Biochemist: The target is an XRE transcriptional regulator.

Target sequence: MTLKDFRIISGIKAKKIAEILGISRAQLNNLEKGIYRLSKLKIEKLCEVYSVKEEDILQAWEESKDEQLRKRIK

Starting nanobody, numbered sequentially like the target: EVQLVESGGGLVQPGGSLTLSCAASGFTFSSYNMAWYRQAPGKKRELVAGISTSGSTYYMDSVKGRFTISRDNAKNSVYLQMNSLRAEDTAVYYCAALFDDDEVDNYWGQGTLVTVSS

Predicted starting complex, target first:
Amino acid sequence: MTLKDFRIISGIKAKKIAEILGISRAQLNNLEKGIYRLSKLKIEKLCEVYSVKEEDILQAWEESKDEQLRKRIK
Amino acid sequence: EVQLVESGGGLVQPGGSLTLSCAASGFTFSSYNMAWYRQAPGKKRELVAGISTSGSTYYMDSVKGRFTISRDNAKNSVYLQMNSLRAEDTAVYYCAALFDDDEVDNYWGQGTLVTVSS
Repeated sequence: MTLKDFRIISGIKAKKIAEILGISRAQLNNLEKGIYRLSKLKIEKLCEVYSVKEEDILQAWEESKDEQLRKRIK
Repeated sequence: EVQLVESGGGLVQPGGSLTLSCAASGFTFSSYNMAWYRQAPGKKRELVAGISTSGSTYYMDSVKGRFTISRDNAKNSVYLQMNSLRAEDTAVYYCAALFDDDEVDNYWGQGTLVTVSS
């Protein structure tokens, strides 16, 4: 599961997640691609909002980076 | 018209097994991530398991190793195999279809009750 996958299965709109994190929609997109560093505060907020553990968020962020690399090779 | 129809719920003893099914119609099933949520009386709805369009899966810790989510895009269906059931698994289970677009609605089933009791 990527970060984007977790947001999608949470059922919460991207605009709302960006608002919760205090970032723009464009910044959320880059975060979900693994481009921006995922700060501890953002990890904590995502755990609360998605109702998952920190380990799940960290794994999802690593998967998001791997997926982005695969798309760039294509 | 979009429909998600859950089935397979019922009364089962601790240690037992159930298979939940969710049949979907009215949308492009293969383009949606699918999930099972549950809600016990007096508790918030919680994500139990999810499966992405690419087949990647997620399980909450308390069900890991006991539950298996799967999808069959040819049958427009998602399944939850529940093994080694415990009393704490008692809840209404909801199928959800979830899409990456703020302007596209997500879809929810009506729920199927699973009761685990001696």

Every structure and outcome here is predicted, and none is measured.

Is Asp102Lys a neutral change for binding?

Structural biologist: No, it's predicted to be detrimental. In the binder's CDR3, Asp102 rests against target Lys13 and Ala14 and hydrogen-bonds to the backbone of Ala14 and Lys15. A lysine side chain cannot accept those bonds and may be repelled by the nearby lysines, though the variant cannot be placed reliably. The start remains the working design.

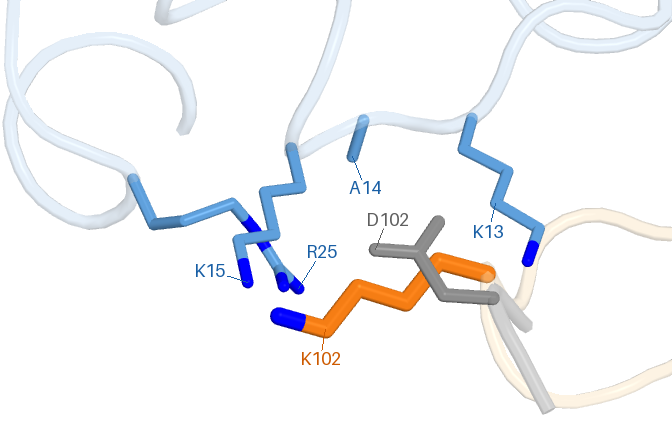
Asp102Lys is overlaid on the earlier pose, with the old side chain gray, the new one orange, and target Lys13, Ala14, Lys15 and Arg25 blue. These views use one predicted model apiece and draw its polar contacts as dashes; the text goes by what most predictions agree on, which may be fewer bonds.

Biochemist: What's the binding outcome of Leu98Phe?

Structural biologist: A large predicted improvement. Leucine at this CDR3 position lies against target Ile8 and Ile9, while phenylalanine also reaches Gly11. Its broad ring probably covers this nonpolar patch more fully. Phe98 joins the working design.

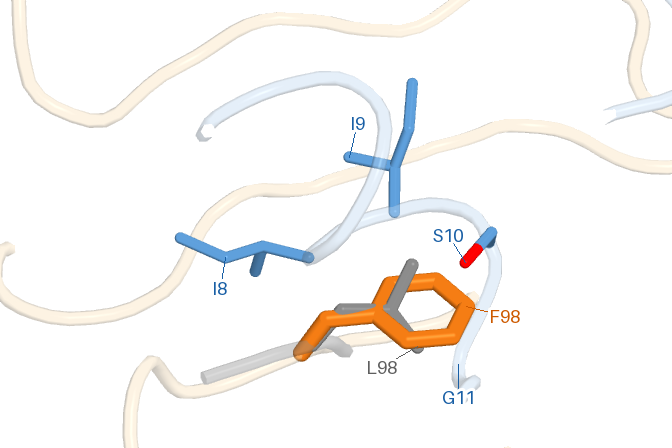
Leu98Phe is shown with target Ile8, Ile9, Ser10 and Gly11.

Biochemist: Does Val104Lys make a better or a worse binder?

Structural biologist: A worse one, by prediction. Val104 in CDR3 grazes target Lys13, whereas lysine finds no lasting partner. Binder Asn33 also loses target Ile9, and binder Asp100 loses its salt bridge to target Lys4, suggesting a shift in the loops. Valine stays.

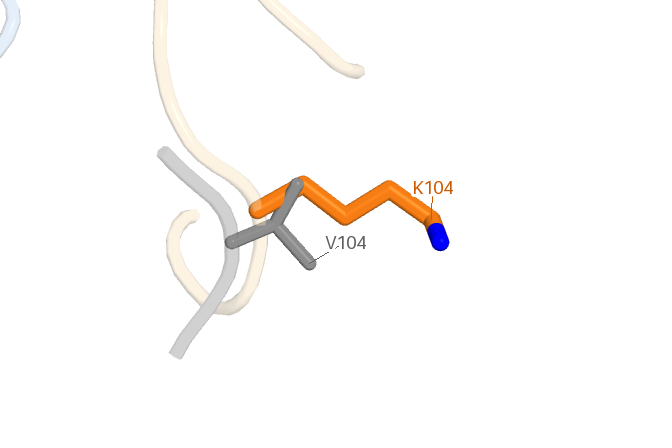
Val104Lys is shown with no target residue close enough to draw.

Biochemist: True or false: Asn33Pro weakens binding.

Structural biologist: False, modelled binding strengthens. Proline in CDR1 keeps asparagine's contacts with target Ile8 and Ile9 and adds Asp5. Binder Ala35 now meets target Ile9, and binder Phe99 gains a backbone hydrogen bond to target Lys13, though some other contacts go. The compact, rigid ring may seat the loop better against this helix. Pro33 is carried forward.

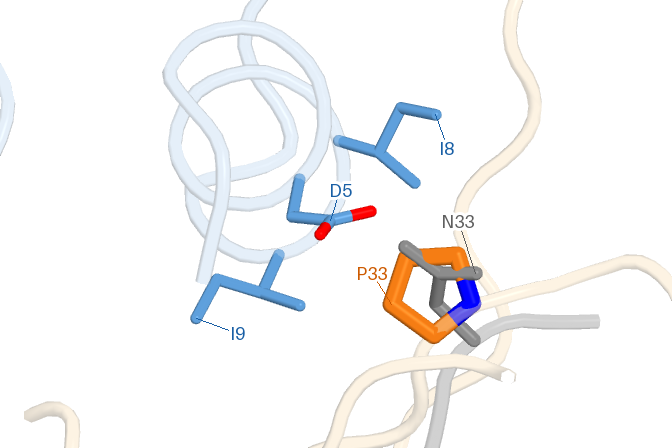
Asn33Pro is shown with target Asp5, Ile8 and Ile9.

Biochemist: Does Pro33Tyr improve affinity?

Structural biologist: No, predicted affinity drops. Tyrosine touches the same residues and adds a hydrogen bond to target Asp5, but binder Ala35 and Phe98 lose target Ile9 and Ser10, respectively. Its bulk may hold these neighbours away, and proline stays.

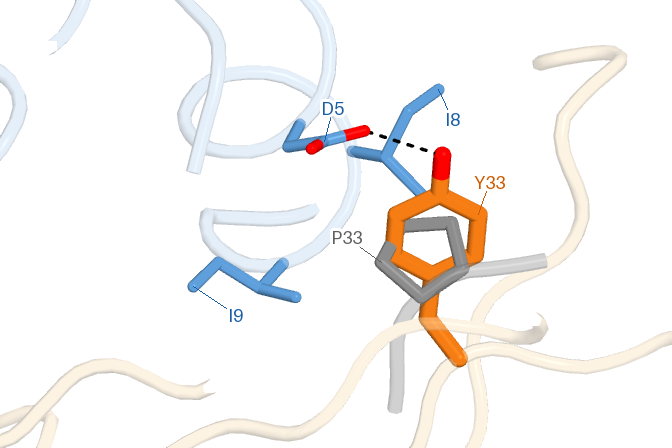
Pro33Tyr appears beside target Asp5, Ile8 and Ile9.

Biochemist: Does Tyr32Leu together with Val104Lys enhance binding?

Structural biologist: Yes, it enhances computed binding. In CDR1, Leu32 brushes target Ile8, where tyrosine had no stable contact. Binder position 104 bonds through its backbone to target Lys13 with either side chain, and binder Asp102 gains contact with target Lys15. These small changes don't explain the gain well. Val104Lys alone hurt before Pro33 was present, so neither mutation is isolated here. Both enter the working design.

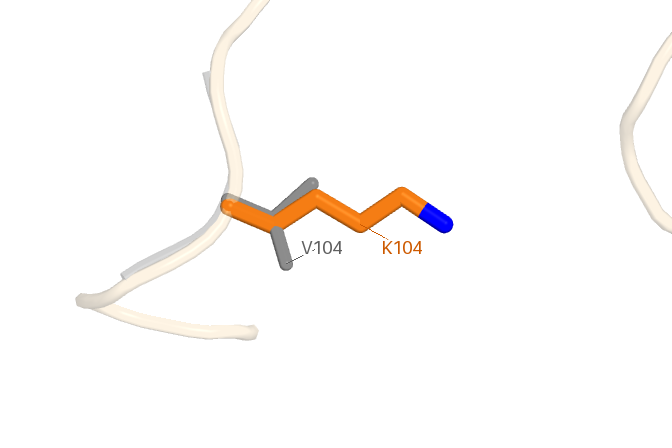
Val104Lys appears without any target residue in drawing range.

Biochemist: Is Leu32Ala with Pro33Tyr neutral?

Structural biologist: No, the pair is predicted to be detrimental. Ala32 gives up the light touch on target Ile8. Tyr33 again bonds to target Asp5 while binder Ala35 loses target Ile9. That resembles the earlier tyrosine design, though alanine may contribute. Neither is kept.

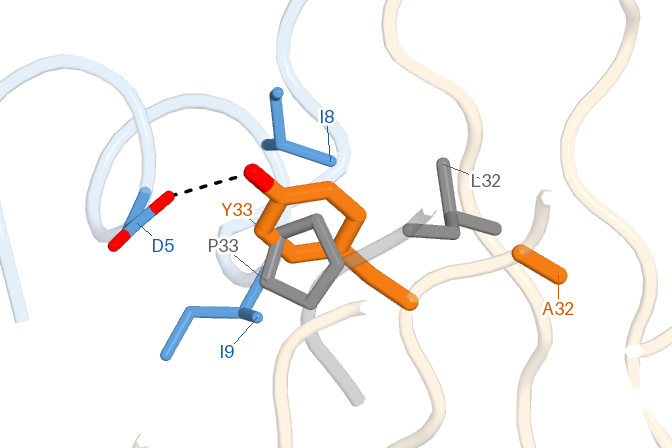
Pro33Tyr and Leu32Ala are shown with target Asp5, Ile8 and Ile9.

Biochemist: What comes of Phe98Val with Asp101Ala?

Structural biologist: A large reduction in predicted binding. Valine retains target Ile8 and Ile9 but misses Ser10 and Gly11. Ala101, also in CDR3, trades a backbone hydrogen bond to target Lys13 for contact with Gly11 and Lys13. Binder Pro33 and Ala35 lose contacts too. The nonpolar cluster seems to loosen, but either mutation could be responsible, and both are dropped.

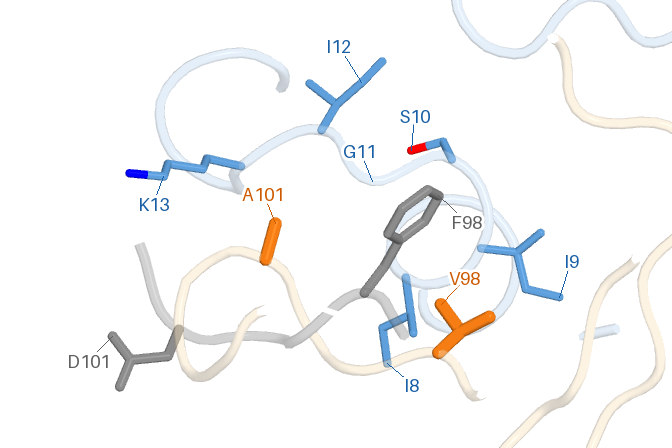
Phe98Val and Asp101Ala are shown with the target stretch from Ile8 to Lys13.

Biochemist: Is the binder better or worse with Asn106Gln?

Structural biologist: Neither; predicted binding stays comparable. Both amides at this CDR3 position hydrogen-bond to the backbone of target Gly11. The longer glutamine leans on target Lys13 instead of bonding to it, and binder Asp102 loses its bond to target Lys15, apparently at little cost. The working design keeps Asn106.

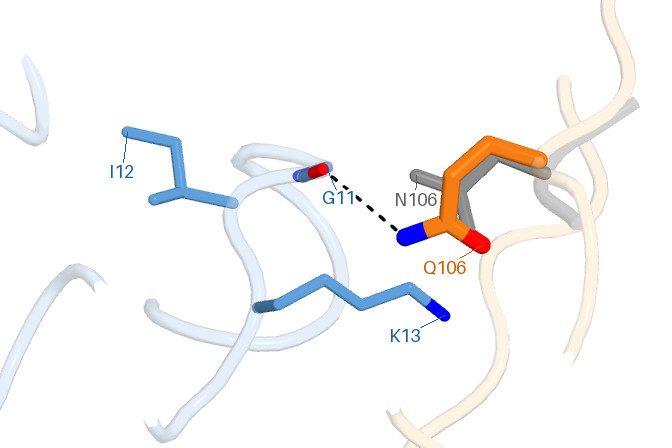
Asn106Gln is shown with target Gly11, Ile12 and Lys13.

Biochemist: True or false: Pro33Tyr with Asn106Tyr makes a weaker binder.

Structural biologist: True, it's expected to be far weaker. Tyr106 lies along target Gly11, Ile12 and Lys13 and bonds to their backbone, while Tyr33 bonds to target Asp5. Yet binder Ala35, Ser56 and Tyr58 lose target Ile9, Glu63 and Asp56, respectively. Accommodating both rings may disturb the wider fit. Neither is carried forward.

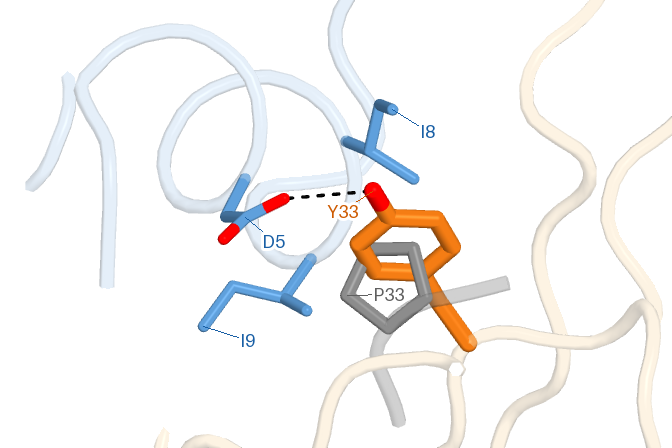
Pro33Tyr from this pair is shown with target Asp5, Ile8 and Ile9.

Biochemist: Does Pro33Tyr alone improve affinity, now that Leu32 and Lys104 are present?

Structural biologist: No, computed affinity falls. The bond to target Asp5 again comes with those losses at binder Ala35, Ser56 and Tyr58. The drop is smaller than with both tyrosines, suggesting that Asn106Tyr adds harm in that pair. Proline remains.

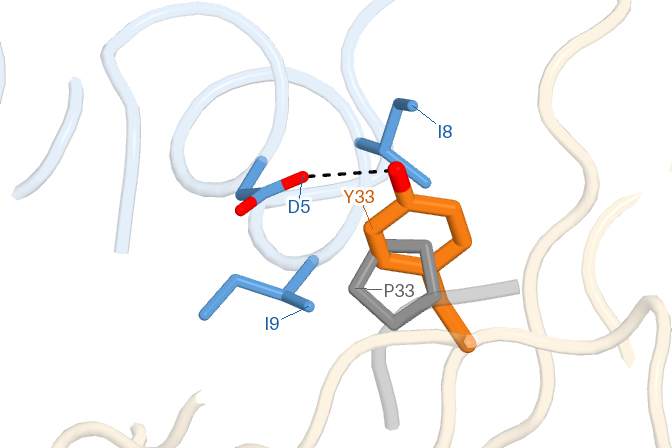
The single mutation Pro33Tyr is shown with target Asp5, Ile8 and Ile9.

Biochemist: Does the Asp100Leu variant enhance binding?

Structural biologist: No, it sharply reduces predicted binding. Asp100 in CDR3 forms salt bridges with target Lys4 and Arg7. Leucine preserves the contacts with target Lys4 and Ile8 but has no charge to pair, which probably explains the loss. Aspartate stays.

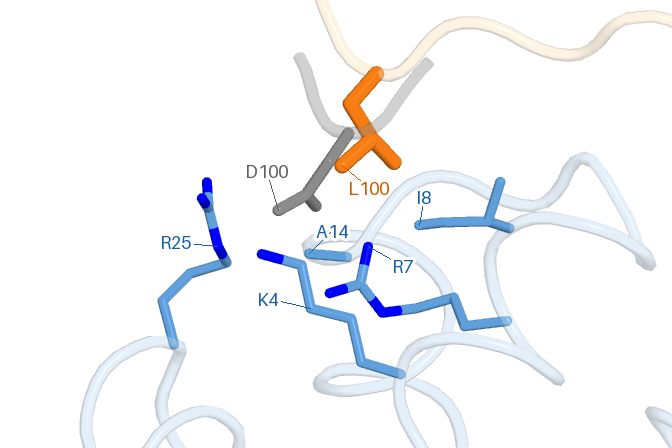
Asp100Leu is shown with target Lys4, Arg7, Ile8, Ala14 and Arg25.

Biochemist: Does Phe98Arg with Asp100Ser give a better or a worse binder?

Structural biologist: A far worse one, by prediction. Arg98 bonds to the backbone of target Ile9 but loses Ser10 and brings charge to a nonpolar patch. Ser100 keeps only target Ile8, without the salt bridges. Binder Phe99 and Asp101 also lose their backbone bonds to target Lys13. Either mutation could be costly, and neither is kept.

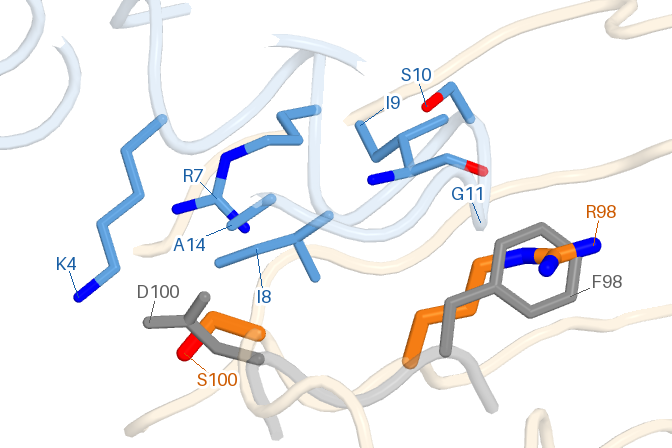
Phe98Arg and Asp100Ser are shown with target residues including Lys4, Arg7, Ile8 and Ile9.

Biochemist: Is Pro33Met a neutral change?

Structural biologist: No, it's predicted to be strongly detrimental. Methionine keeps proline's partners and reaches target Met1, but binder Ala35 and Phe98 lose target Ile9 and Ser10. A longer side chain again seems to unsettle its neighbours, although the contacts don't explain why it fares worse than tyrosine. The working design is unchanged.

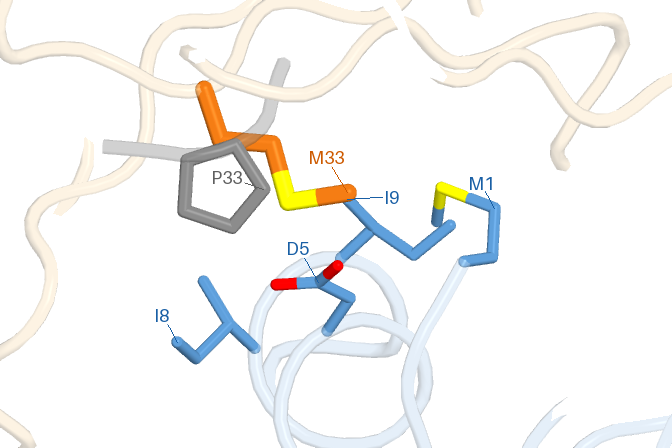
Pro33Met is shown with target Met1, Asp5, Ile8 and Ile9.

Biochemist: What's the binding outcome of Gly50Ser with Phe99Gly?

Structural biologist: A large predicted reduction. Gly50 in CDR2 skims target Met1 and Ile9, and Phe99 in CDR3 bonds through its backbone to target Lys13. Serine might crowd the interface and glycine might slacken CDR3, but with no dependable model of this complex, the cause is unresolved. Both are discarded.

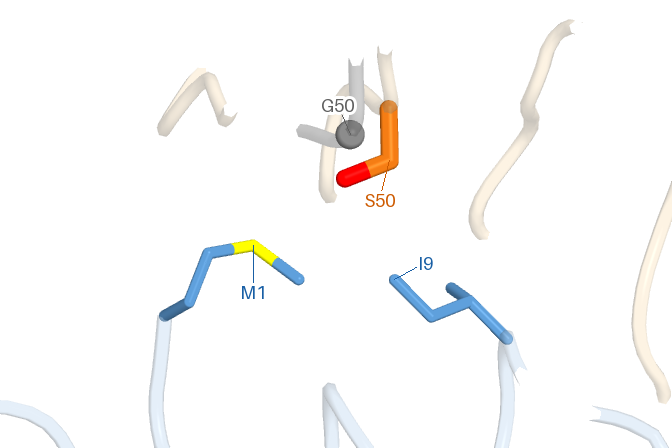
Gly50Ser is shown with target Met1 and Ile9.

Biochemist: True or false: Pro33His weakens binding.

Structural biologist: True, modelled binding weakens. Like tyrosine, histidine adds a hydrogen bond to target Asp5 while binder Ala35 and Phe98 part from target Ile9 and Ser10. A close fit appears to matter more than that bond, and proline stays.

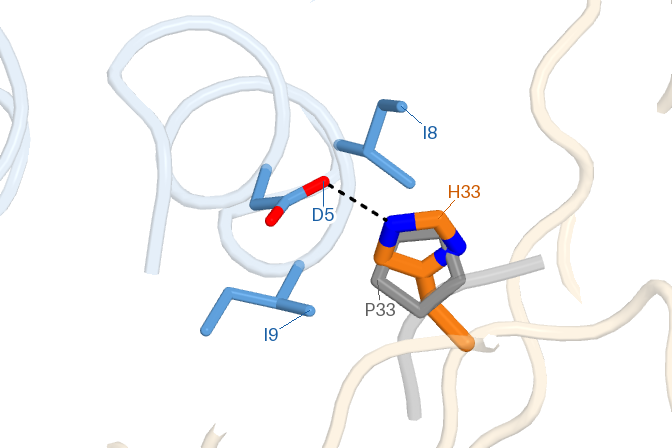
Pro33His is shown with target Asp5, Ile8 and Ile9.

Biochemist: Does Asp100Glu improve affinity?

Structural biologist: No, predicted affinity drops steeply. Glutamate keeps the salt bridge to target Lys4 but loses Arg7, and binder Pro33 and Ala35 both lose target Ile9. Charge alone seems insufficient, with aspartate's shorter reach suiting this site. Asp100 is retained.

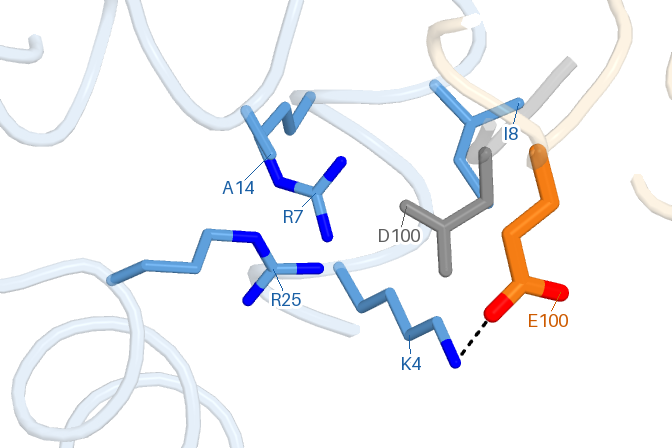
Asp100Glu is shown with target Lys4, Arg7, Ile8, Ala14 and Arg25.

Biochemist: Which design is best overall?

Structural biologist: The one carrying Tyr32Leu, Asn33Pro, Leu98Phe and Val104Lys. It is predicted to bind far better than the start, with a confidently modelled interface.

Its sequence: EVQLVESGGGLVQPGGSLTLSCAASGFTFSSLPMAWYRQAPGKKRELVAGISTSGSTYYMDSVKGRFTISRDNAKNSVYLQMNSLRAEDTAVYYCAAFFDDDEKDNYWGQGTLVTVSS

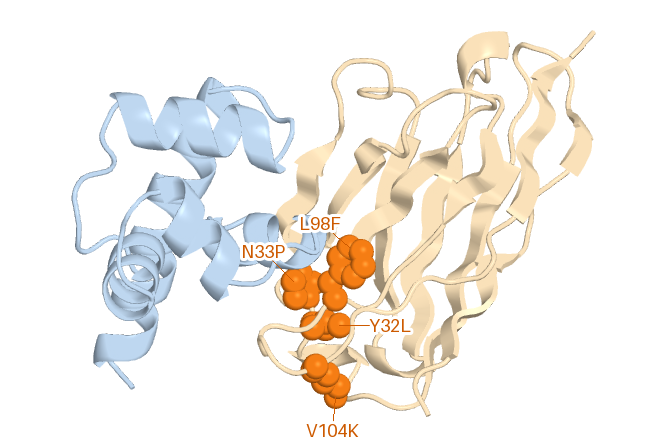
The final complex shows the target in pale blue, the binder in pale orange, and side chains that differ from the start as orange spheres.

Biochemist: What does this target want from a binder?

Structural biologist: The predictions favor close nonpolar cover of target Ile8 and Ile9, with a compact proline at binder position 33 and an aromatic phenylalanine at 98, supported by Ala35 and Leu47. They favor aspartate at binder position 100, pairing with target Lys4 and Arg7, and at 102, meeting target Arg25 and the backbone of Ala14 and Lys15. The CDR3 backbone holds target Lys13, and either asparagine or glutamine suits binder position 106. Binder Leu32 and Lys104 are supported only as a pair.

In the binder, they disfavor bulky side chains at 33, a positive charge at 102, and removing or extending the acid at 100. An added hydrogen bond is a poor trade when the surrounding fit loosens.